Side-chain recognition between a minibinder and a CRISPR-associated endoribonuclease

The target, a bacterial CRISPR-associated endoribonuclease: MRVKITLQFPGQLIVPVHHFELLHGLIYASIRNEQYREHLHNEGYKYENRNFKGFCFSRLQGKHTASEGKLTFSSPVSFLFSTCDEQLMKELVSSLFTKDYVMIGHQRTTVLSVEQIEEKISERMRIRFLTPVTMYSTFMHNDKRKTYFYAPTEDDFSELIAANARKKYEAIFGQDPLDRTLTLTPLDKRHPKQVIFSFKKTIIKGWLGEFILQGDLELLKLVYDVGLGAKSSNGAGLFTVANHLDTKAEM

The starting binder, a 66-residue miniprotein: MKHERSLLFTATISDDGSSRRVEQVVTNSKGEVTEEIIEYKKANAKKGKKRLRKAIRRMLDLYLND

A model of the two together, with the target as the first chain:
């Protein structure tokens, strides 16, 4: 399920250009059940040494000006929140409407509306990332730990994205994904735009643009709800559907 | 052709300083509309918020179980 959350406030809302941490904080602060909040934050859905959270979210959207690494919004603002977890959606929405205010950083807002967003998911789609997709590996080079961020044009990128999606499937559903897989390729090799951002002092490279996403329908529905690639519960890898494509063109 | 009516959940709040009103609408896949309004005085906010949380969860259940 995906929702558009609209918030209102007096005057102006000033945030960094990259404000994923602020929205991440808003989401967790909206979970009223302390035991559930701590479990989701610290553990979530386990796969070996990985902890998946089962949600993704967009940046703030609205009328704004940009200056000196900050965005200044006029009221109202909105963002997308997406999860496959029905309990999480119920906790979030009920909390948003029962709180006196909702914090973005140190700034008070109030909820105006929550509206469901419905998009049809098919086995082959042109998609657009609203937040950067990221995928990386760590390795040793000259006895130093290095992180390598894959560009979407590299052969390994789609394979790592697919492996990540399959791990999310097993962690969330508790079932072997079997032959379920996907591919993610740039629509045009020149169109992916690199974005460098930080989350909790970690530098992350990610990519915006339009892509072809195709594969198993159930796996594609899952990654629409929880995001593609690494760091999806930190705001990465949220996409929308631009067009539906035929699975295979006939001659 | 009959169209795919989107499943729709919306919730909208209004607040006049002494009372809070939340209107919820669910439209199911058959186009049937369920609407619920929860209104309470802020002087009784604890009881009103409990009613509102239950109403939101029920309306989301109608959407999710369609």
């Amino acid at each position: 399920m995906r929702v558009k959350i609209t918030l209102q406030f007096p005057g102006q809302l000033i945030v960094p250009v990259h404000h994923f941490e602020l929205l991440h904080g808003l989401i967790y602060a909206s979970i009223r059940n302390e035991q559930y909040r701590e479990h989701l934050h610290n553990e979530g859905y386990k796969y070996e040494n990985r902890n998946f959270k089962g949600f993704c979210f967009s940046r703030l959207q609205g009328k704004h000006t940009a200056s000196e690494g900050k965005l200044t919004f006029s009221s109202p603002v909105s963002f997308l929140f997406s999860t496959c977890d029905e309990q999480l959606m119920k906790e979030l929405v009920s909390s948003l409407f029962t709180k006196d205010y909702v914090m973005i950083g140190h700034q008070r807002t109030t909820v105006l509306s929550v509206e469901q967003i419905e998009e049809k998911i098919s086995e082959r789609m042109r998609i657009r990332f609203l937040t950067p997709v990221t995928m990386y590996s760590t390795f040793m080079h000259n006895d130093k730990r290095k992180t390598y961020f894959y560009a979407p044009t590299e052969d390994d990128f789609s394979e790592l994205i697919a492996a990540n999606a399959r791990k999310k499937y097993e962690a969330i559903f508790g079932q072997d994904p079997l032959d379920r897989t996907l591919t993610l390729t740039p629509l045009d090799k020149r169109h992916p735009k690199q974005v460098i951002f930080s989350f909790k002092k970690t530098i992350i490279k990610g990519w915006l643009g339009e892509f072809i996403l195709q594969g198993d329908l159930e796996l594609l529905k899952l990654v629409y709800d929880v995001g593609l690639g690494a760091k999806s519960s930190n705001g990465a890898g949220l996409f929308t559907v631009a067009n539906h494509l035929d699975t295979k063109a006939e001659m | 052709m009959k169209h795919e009516r989107s499943l729709l959940f919306t919730a909208t709040i209004s607040d006049d300083g002494s009372s809070r009103r939340v209107e919820q609408v669910v439209t199911n896949s058959k186009g049937e509309v369920t609407e619920e309004i929860i209104e309470y005085k802020k002087a009784n906010a604890k009881k009103g918020k409990k009613r509102l949380r239950k109403a939101i969860r029920r309306m989301l259940d109608l959407y999710l179980n369609d």

The site combines a target helix, running through E86, K90, V93, F97 and T98, with a strand spanning V111 to Q116 and the nearby M1. The binder lays its first strand alongside the target strand and its helix across the target helix, while its second strand supplies R20 and V22 near target F97. All structures and binding outcomes here are predicted, not measured. Each variant is made from, and compared with, the best design so far, called the reference.

Benchmarked against the starting design, the E4N variant is predicted to bind about equally well. Binder E4 lies in a loop and only grazes target K120, and the neutral asparagine finds no lasting partner. A backbone hydrogen bond from binder L7 to target E118 also lapses, at no apparent cost. The reference stays as it is.

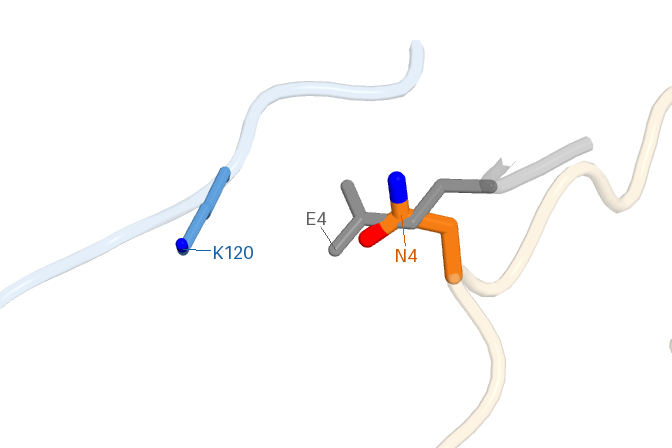
E4N near target K120, with the old side chain in gray, the new one in orange and target residues in blue. The close-ups each come from a single predicted structure, whose polar contacts are dashed; a bond that most other predictions lack is treated as absent in the text.

R20S/D61Y makes for a far worse binder in the prediction, and is set aside. In the reference, binder R20 hydrogen-bonds to the backbone of target F97, and D61 on the binder helix forms a salt bridge with target K90. Serine lacks arginine's reach and tyrosine lacks aspartate's charge, so either loss could matter. The variant has no reliable pose, and the two effects cannot be separated.

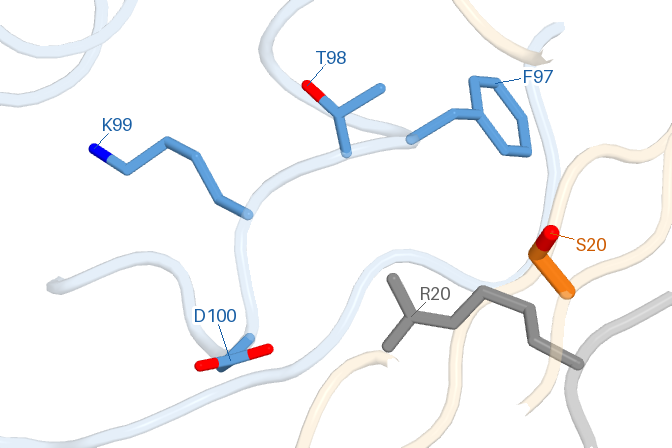
R20S beside target F97, T98, K99 and D100, with the variant laid onto the earlier design's pose.

The L8H/A11L variant should bind more avidly than the reference, and replaces it. Both substitutions lie in the binder's first strand. Position 8 only brushes target Q116 with either side chain. Position 11 keeps its backbone pairing with target V114 and its contact with F97, where leucine plausibly buries more nonpolar surface than alanine, although neither substitution is tested alone. Nearby, binder F9 trades contact with target V93 for Q116, and binder I13 loses its side-chain contact with target L112.

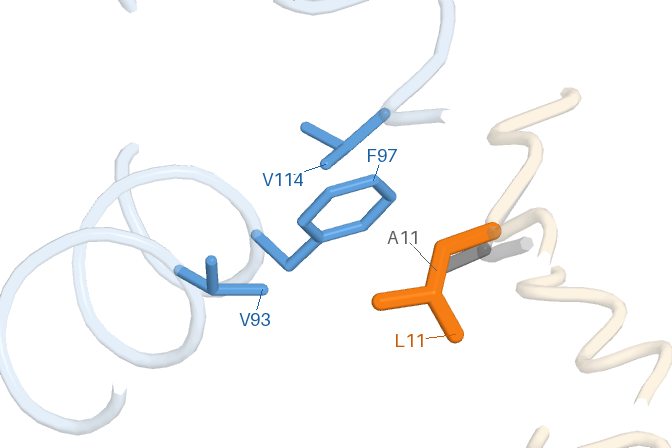
A11L among target V93, F97 and V114.

With Y63F included, the binder is expected to outbind the reference, and the substitution is carried forward. Y63, near the end of the binder helix, touches target M1 and Q116 in the starting design but has no stable contact in the current reference. Phenylalanine settles against both. Without a hydroxyl to satisfy, the ring may sit more easily beside the methionine. Binder H8 also gains a hydrogen bond to target E115, while the salt bridge from binder K49 to target D100 is lost.

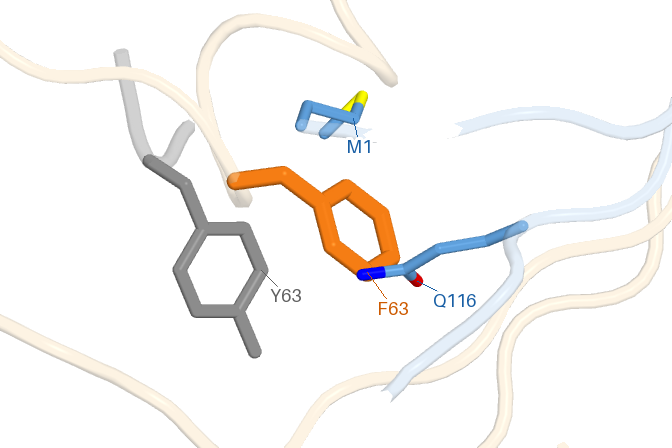
Y63F beside target M1 and Q116.

Modelled next, Q24L looks like a downgrade and is not kept. Position 24, in the binder's second strand, has no persistent target contact as glutamine or leucine. Binder H8 loses its hydrogen bond to target E115, and binder R53 loses contact with target S94. Any effect is presumably indirect, and the contacts do not show how it arises.

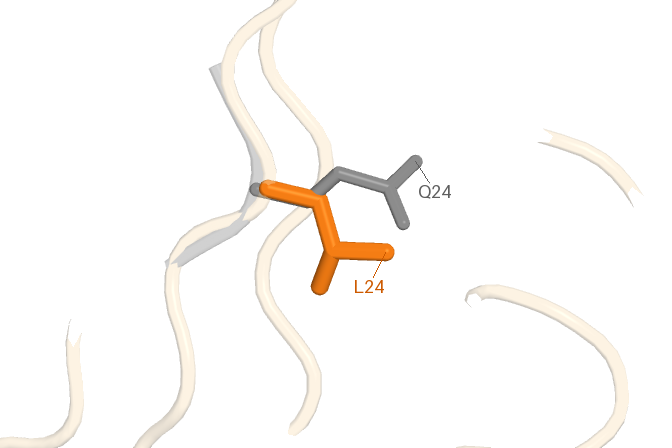
Q24L, with no target residue close enough to be drawn.

Set against the reference, L52A/R53L ranks far lower in predicted binding and is dropped. L52 on the binder helix rests against target F97 and T98, and alanine holds neither. Leucine at 53 keeps the arginine's contacts with target S94 and T98 and removes a positive charge from beside target R32. Binder R20 and V22 also lose their hold on F97, and new salt bridges from binder R20 and K49 to target D100 do not compensate. Looser packing around F97 is a likely cause, though R53L may share in the loss.

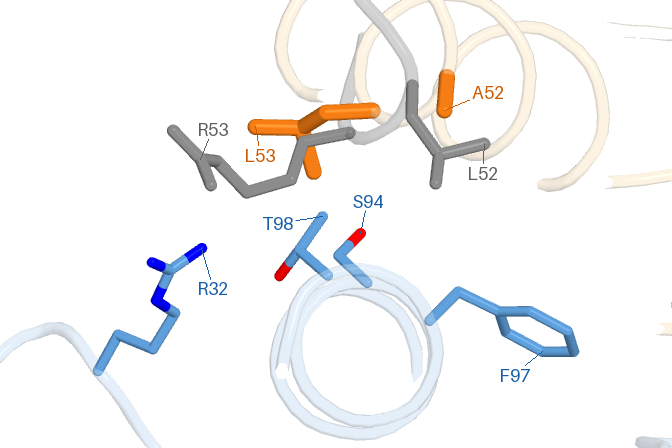
L52A/R53L with target R32, S94, F97 and T98.

L52F alone also yields a far weaker predicted binder, leaving the reference unchanged. The ring still meets target F97 but gives up T98, and binder L60 loses contact with target M89. The same two salt bridges to target D100 appear, again without rescue. Together with the preceding variant, this suggests that position 52 depends on the size and branched shape of leucine, beyond hydrophobicity alone.

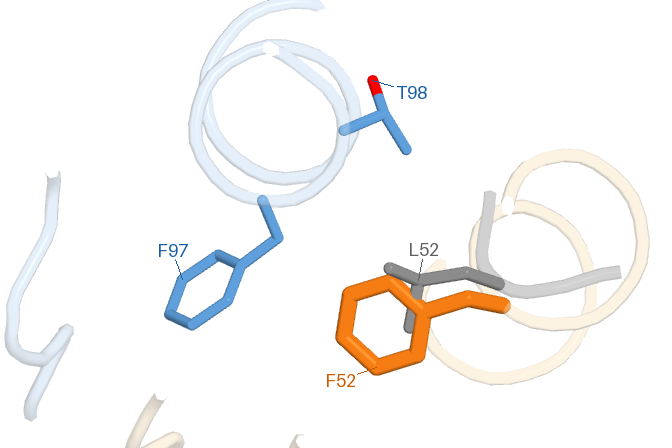
L52F against target F97 and T98.

The L11G variant should bind far less avidly than the reference, and is discarded. Glycine maintains the backbone pairing with target V114 but has no side chain to offer F97. Binder F9 picks up contact with that ring, while binder H8 loses its interactions with target E115 and Q116. Pairing alone appears insufficient here, and glycine's flexibility may also destabilize the strand.

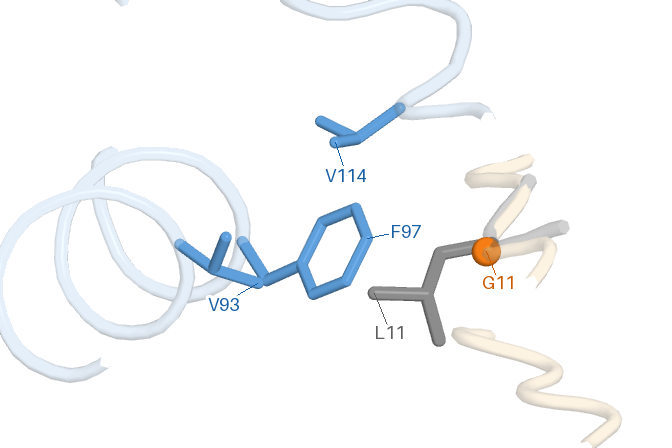
L11G with target V93, F97 and V114.

Carrying R20F/F63M, the binder is expected to fall far short of the reference, which therefore stands. Binder R20 donates hydrogen bonds to the backbone of target F97 and K99, something a phenyl ring cannot do. Methionine at 63 replaces the flat ring lying against target M1 and Q116 with a flexible chain. No dependable pose emerges. This is the second such result involving R20, but each time another substitution accompanies it.

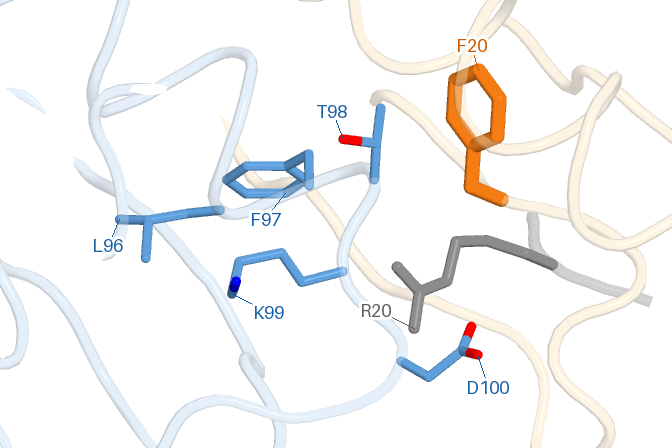
R20F near target L96 through D100, with the variant laid onto the earlier design's pose.

In the calculation, S6Y/L64A looks like an upgrade, and it becomes the reference. Position 6 in the binder's first strand only skims target E118, before and after. L64 at the end of the binder helix contacts target M1, E86 and K90, whereas alanine merely grazes E86, and binder L60 loses target V93. The contacts do not explain the gain. A small, helix-favoring residue may suit this charged rim, but the tyrosine could equally be responsible.

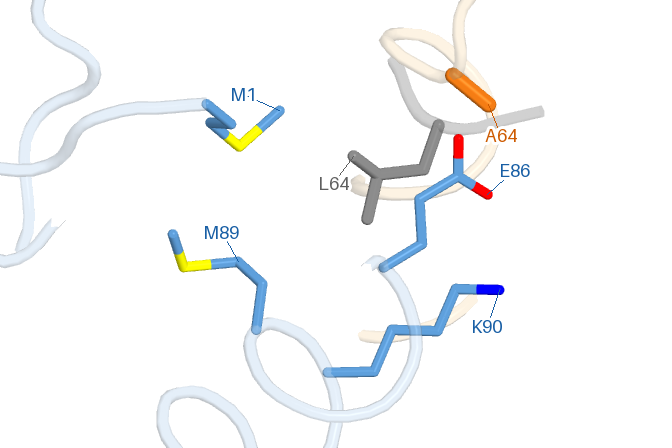
L64A with target M1, E86, M89 and K90.

Compared with this reference, L60F is predicted to bind less well and is not retained. On the binder helix, L60 nestles among target M1, M89 and K90, and phenylalanine keeps these and adds V93. However, binder R57 loses both its contact with target K90 and its salt bridge to E91, and binder R53 leaves target S94. The larger ring may prop the helix away from its other partners.

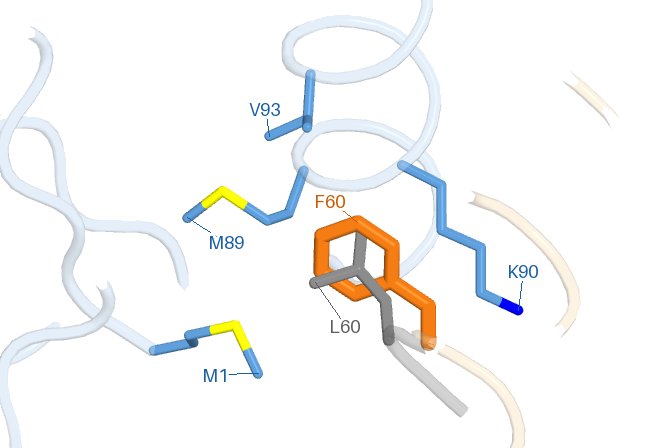
L60F among target M1, M89, K90 and V93.

L11K/R53Y gives a far poorer predicted binder and goes no further. Lysine brings a charge to the strand position where leucine covers target F97. Tyrosine replaces the flexible binder arginine that lies along target R32, S94 and T98 with a rigid ring. Burying a charge would be costly, but without a trustworthy pose neither substitution can be singled out.

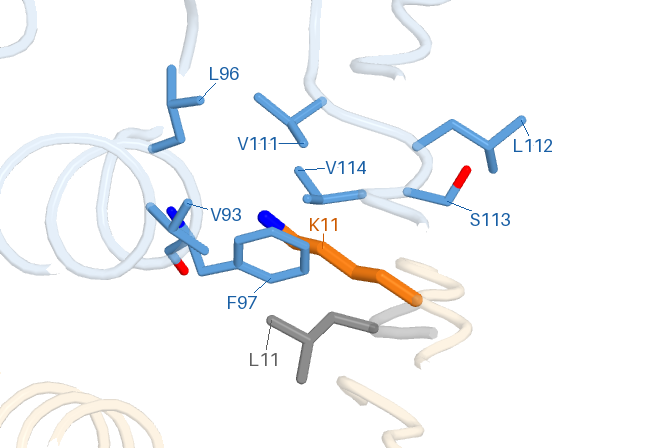
L11K near target V93, F97 and V111 through V114, with the variant laid onto the earlier design's pose.

The L11Y variant should likewise bind much less avidly, so leucine stays. Tyrosine preserves both the contact with target F97 and the pairing with V114, and binder L60 even regains target V93. The contacts alone do not account for the loss. Across the variants at position 11, a medium-sized aliphatic group seems to fit best, and tyrosine may be too bulky or too polar.

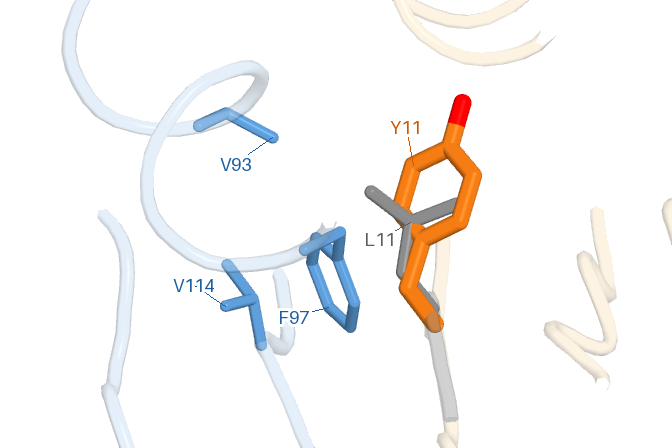
L11Y with target V93, F97 and V114.

With D15E, the binder is expected to outperform the reference, and the substitution is adopted. This binder loop position makes no sustained target contact in either form, yet the pose changes as the first strand slips by two residues. Binder L7 takes over from F9 in pairing with target Q116, F9 pairs with V114, and L11 with L112. Binder R5 gains a salt bridge to target E118 and binder Y6 lies against E115, while F9 leaves target M1. The new register may underlie the gain, though why one extra methylene favors it is unclear.

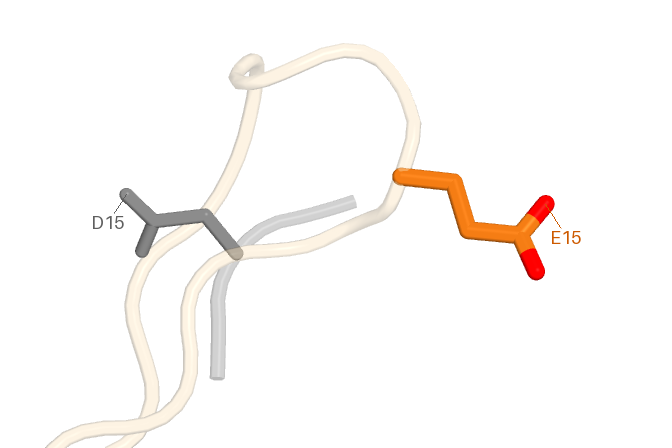
D15E, with the old binder laid onto the new pose and no target residue close enough to be drawn.

Modelled on that background, Y6K/K49N looks like a severe downgrade and is rejected. Binder Y6 now rests on target E115 and hydrogen-bonds to it. K49, on the binder helix, touches target T98, hydrogen-bonds to its backbone and forms a salt bridge with D100. Lysine at 6 could complement E115 but lacks the ring, and asparagine at 49 is short and uncharged. The variant finds no convincing pose, and either substitution could be the cause.

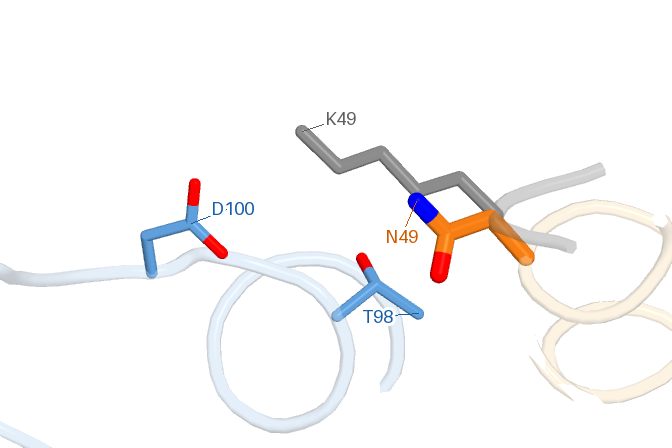
K49N beside target T98 and D100.

Measured against the reference by prediction, L7A ranks far lower for binding and is not kept. Binder L7 both pairs with target Q116 and leans on it, whereas alanine retains only a backbone hydrogen bond. The pose shifts, with binder F9 returning to Q116 and leaving target V93. The links from binder R5 to target E118 and binder Y6 to target E115 disappear. The leucine side chain appears to help hold the newer register.

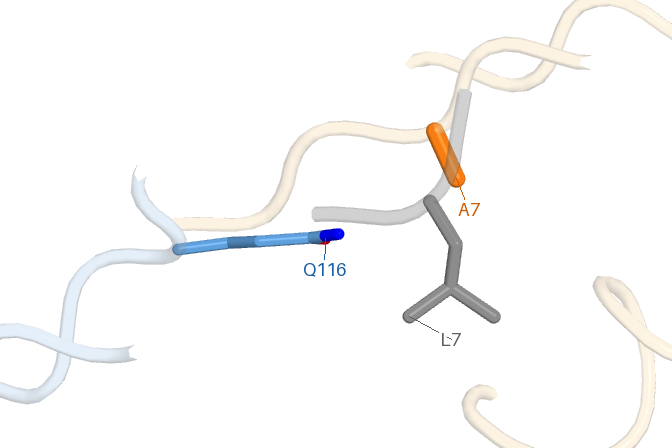
L7A beside target Q116, with the old binder laid onto the new pose.

The best design overall carries S6Y/L8H/A11L/D15E/Y63F/L64A. It has a confidently modelled interface and is predicted to bind far better than the starting design.

Its sequence: MKHERYLHFTLTISEDGSSRRVEQVVTNSKGEVTEEIIEYKKANAKKGKKRLRKAIRRMLDLFAND

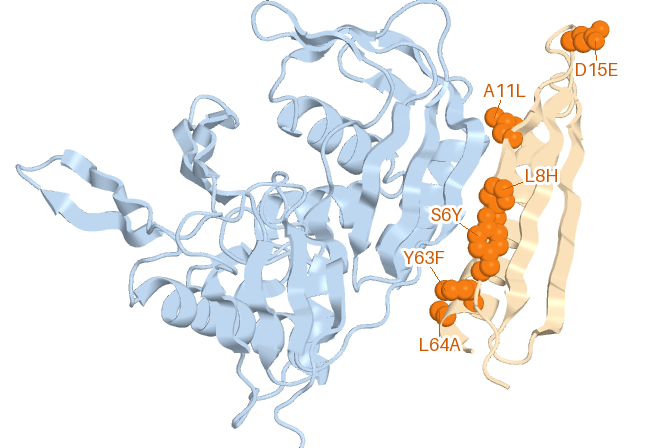
The final complex, with the target in pale blue, the binder in pale orange and side chains that differ from the start as orange spheres.

The predictions favor a binder that surrounds target F97 with closely fitted nonpolar side chains: F9, L11, V22, L52 and I56. Leucine is preferred at binder positions 11 and 52, and at 60, which faces target M1, M89 and V93. Phenylalanine suits binder position 63, against target M1 and Q116. Along the target strand, the favored register pairs binder L7, F9 and L11 with Q116, V114 and L112, and is seen with glutamate at binder position 15 and leucine at 7.

At the rim, the favored design keeps polar partners: binder R20 for the target backbone at K99 and D100, K49 for D100, R57 for E91, D61 for K90, R5 for E118 and Y6 for E115. Their individual worth is less certain, since none is removed alone. The predictions argue against aromatic rings at binder positions 11, 52 and 60, against trimming the side chains at 7 and 11, and against leucine at 24. They also caution against trading a well-fitted side chain for extra salt bridges to target D100, which do not offset lost packing around F97 and T98.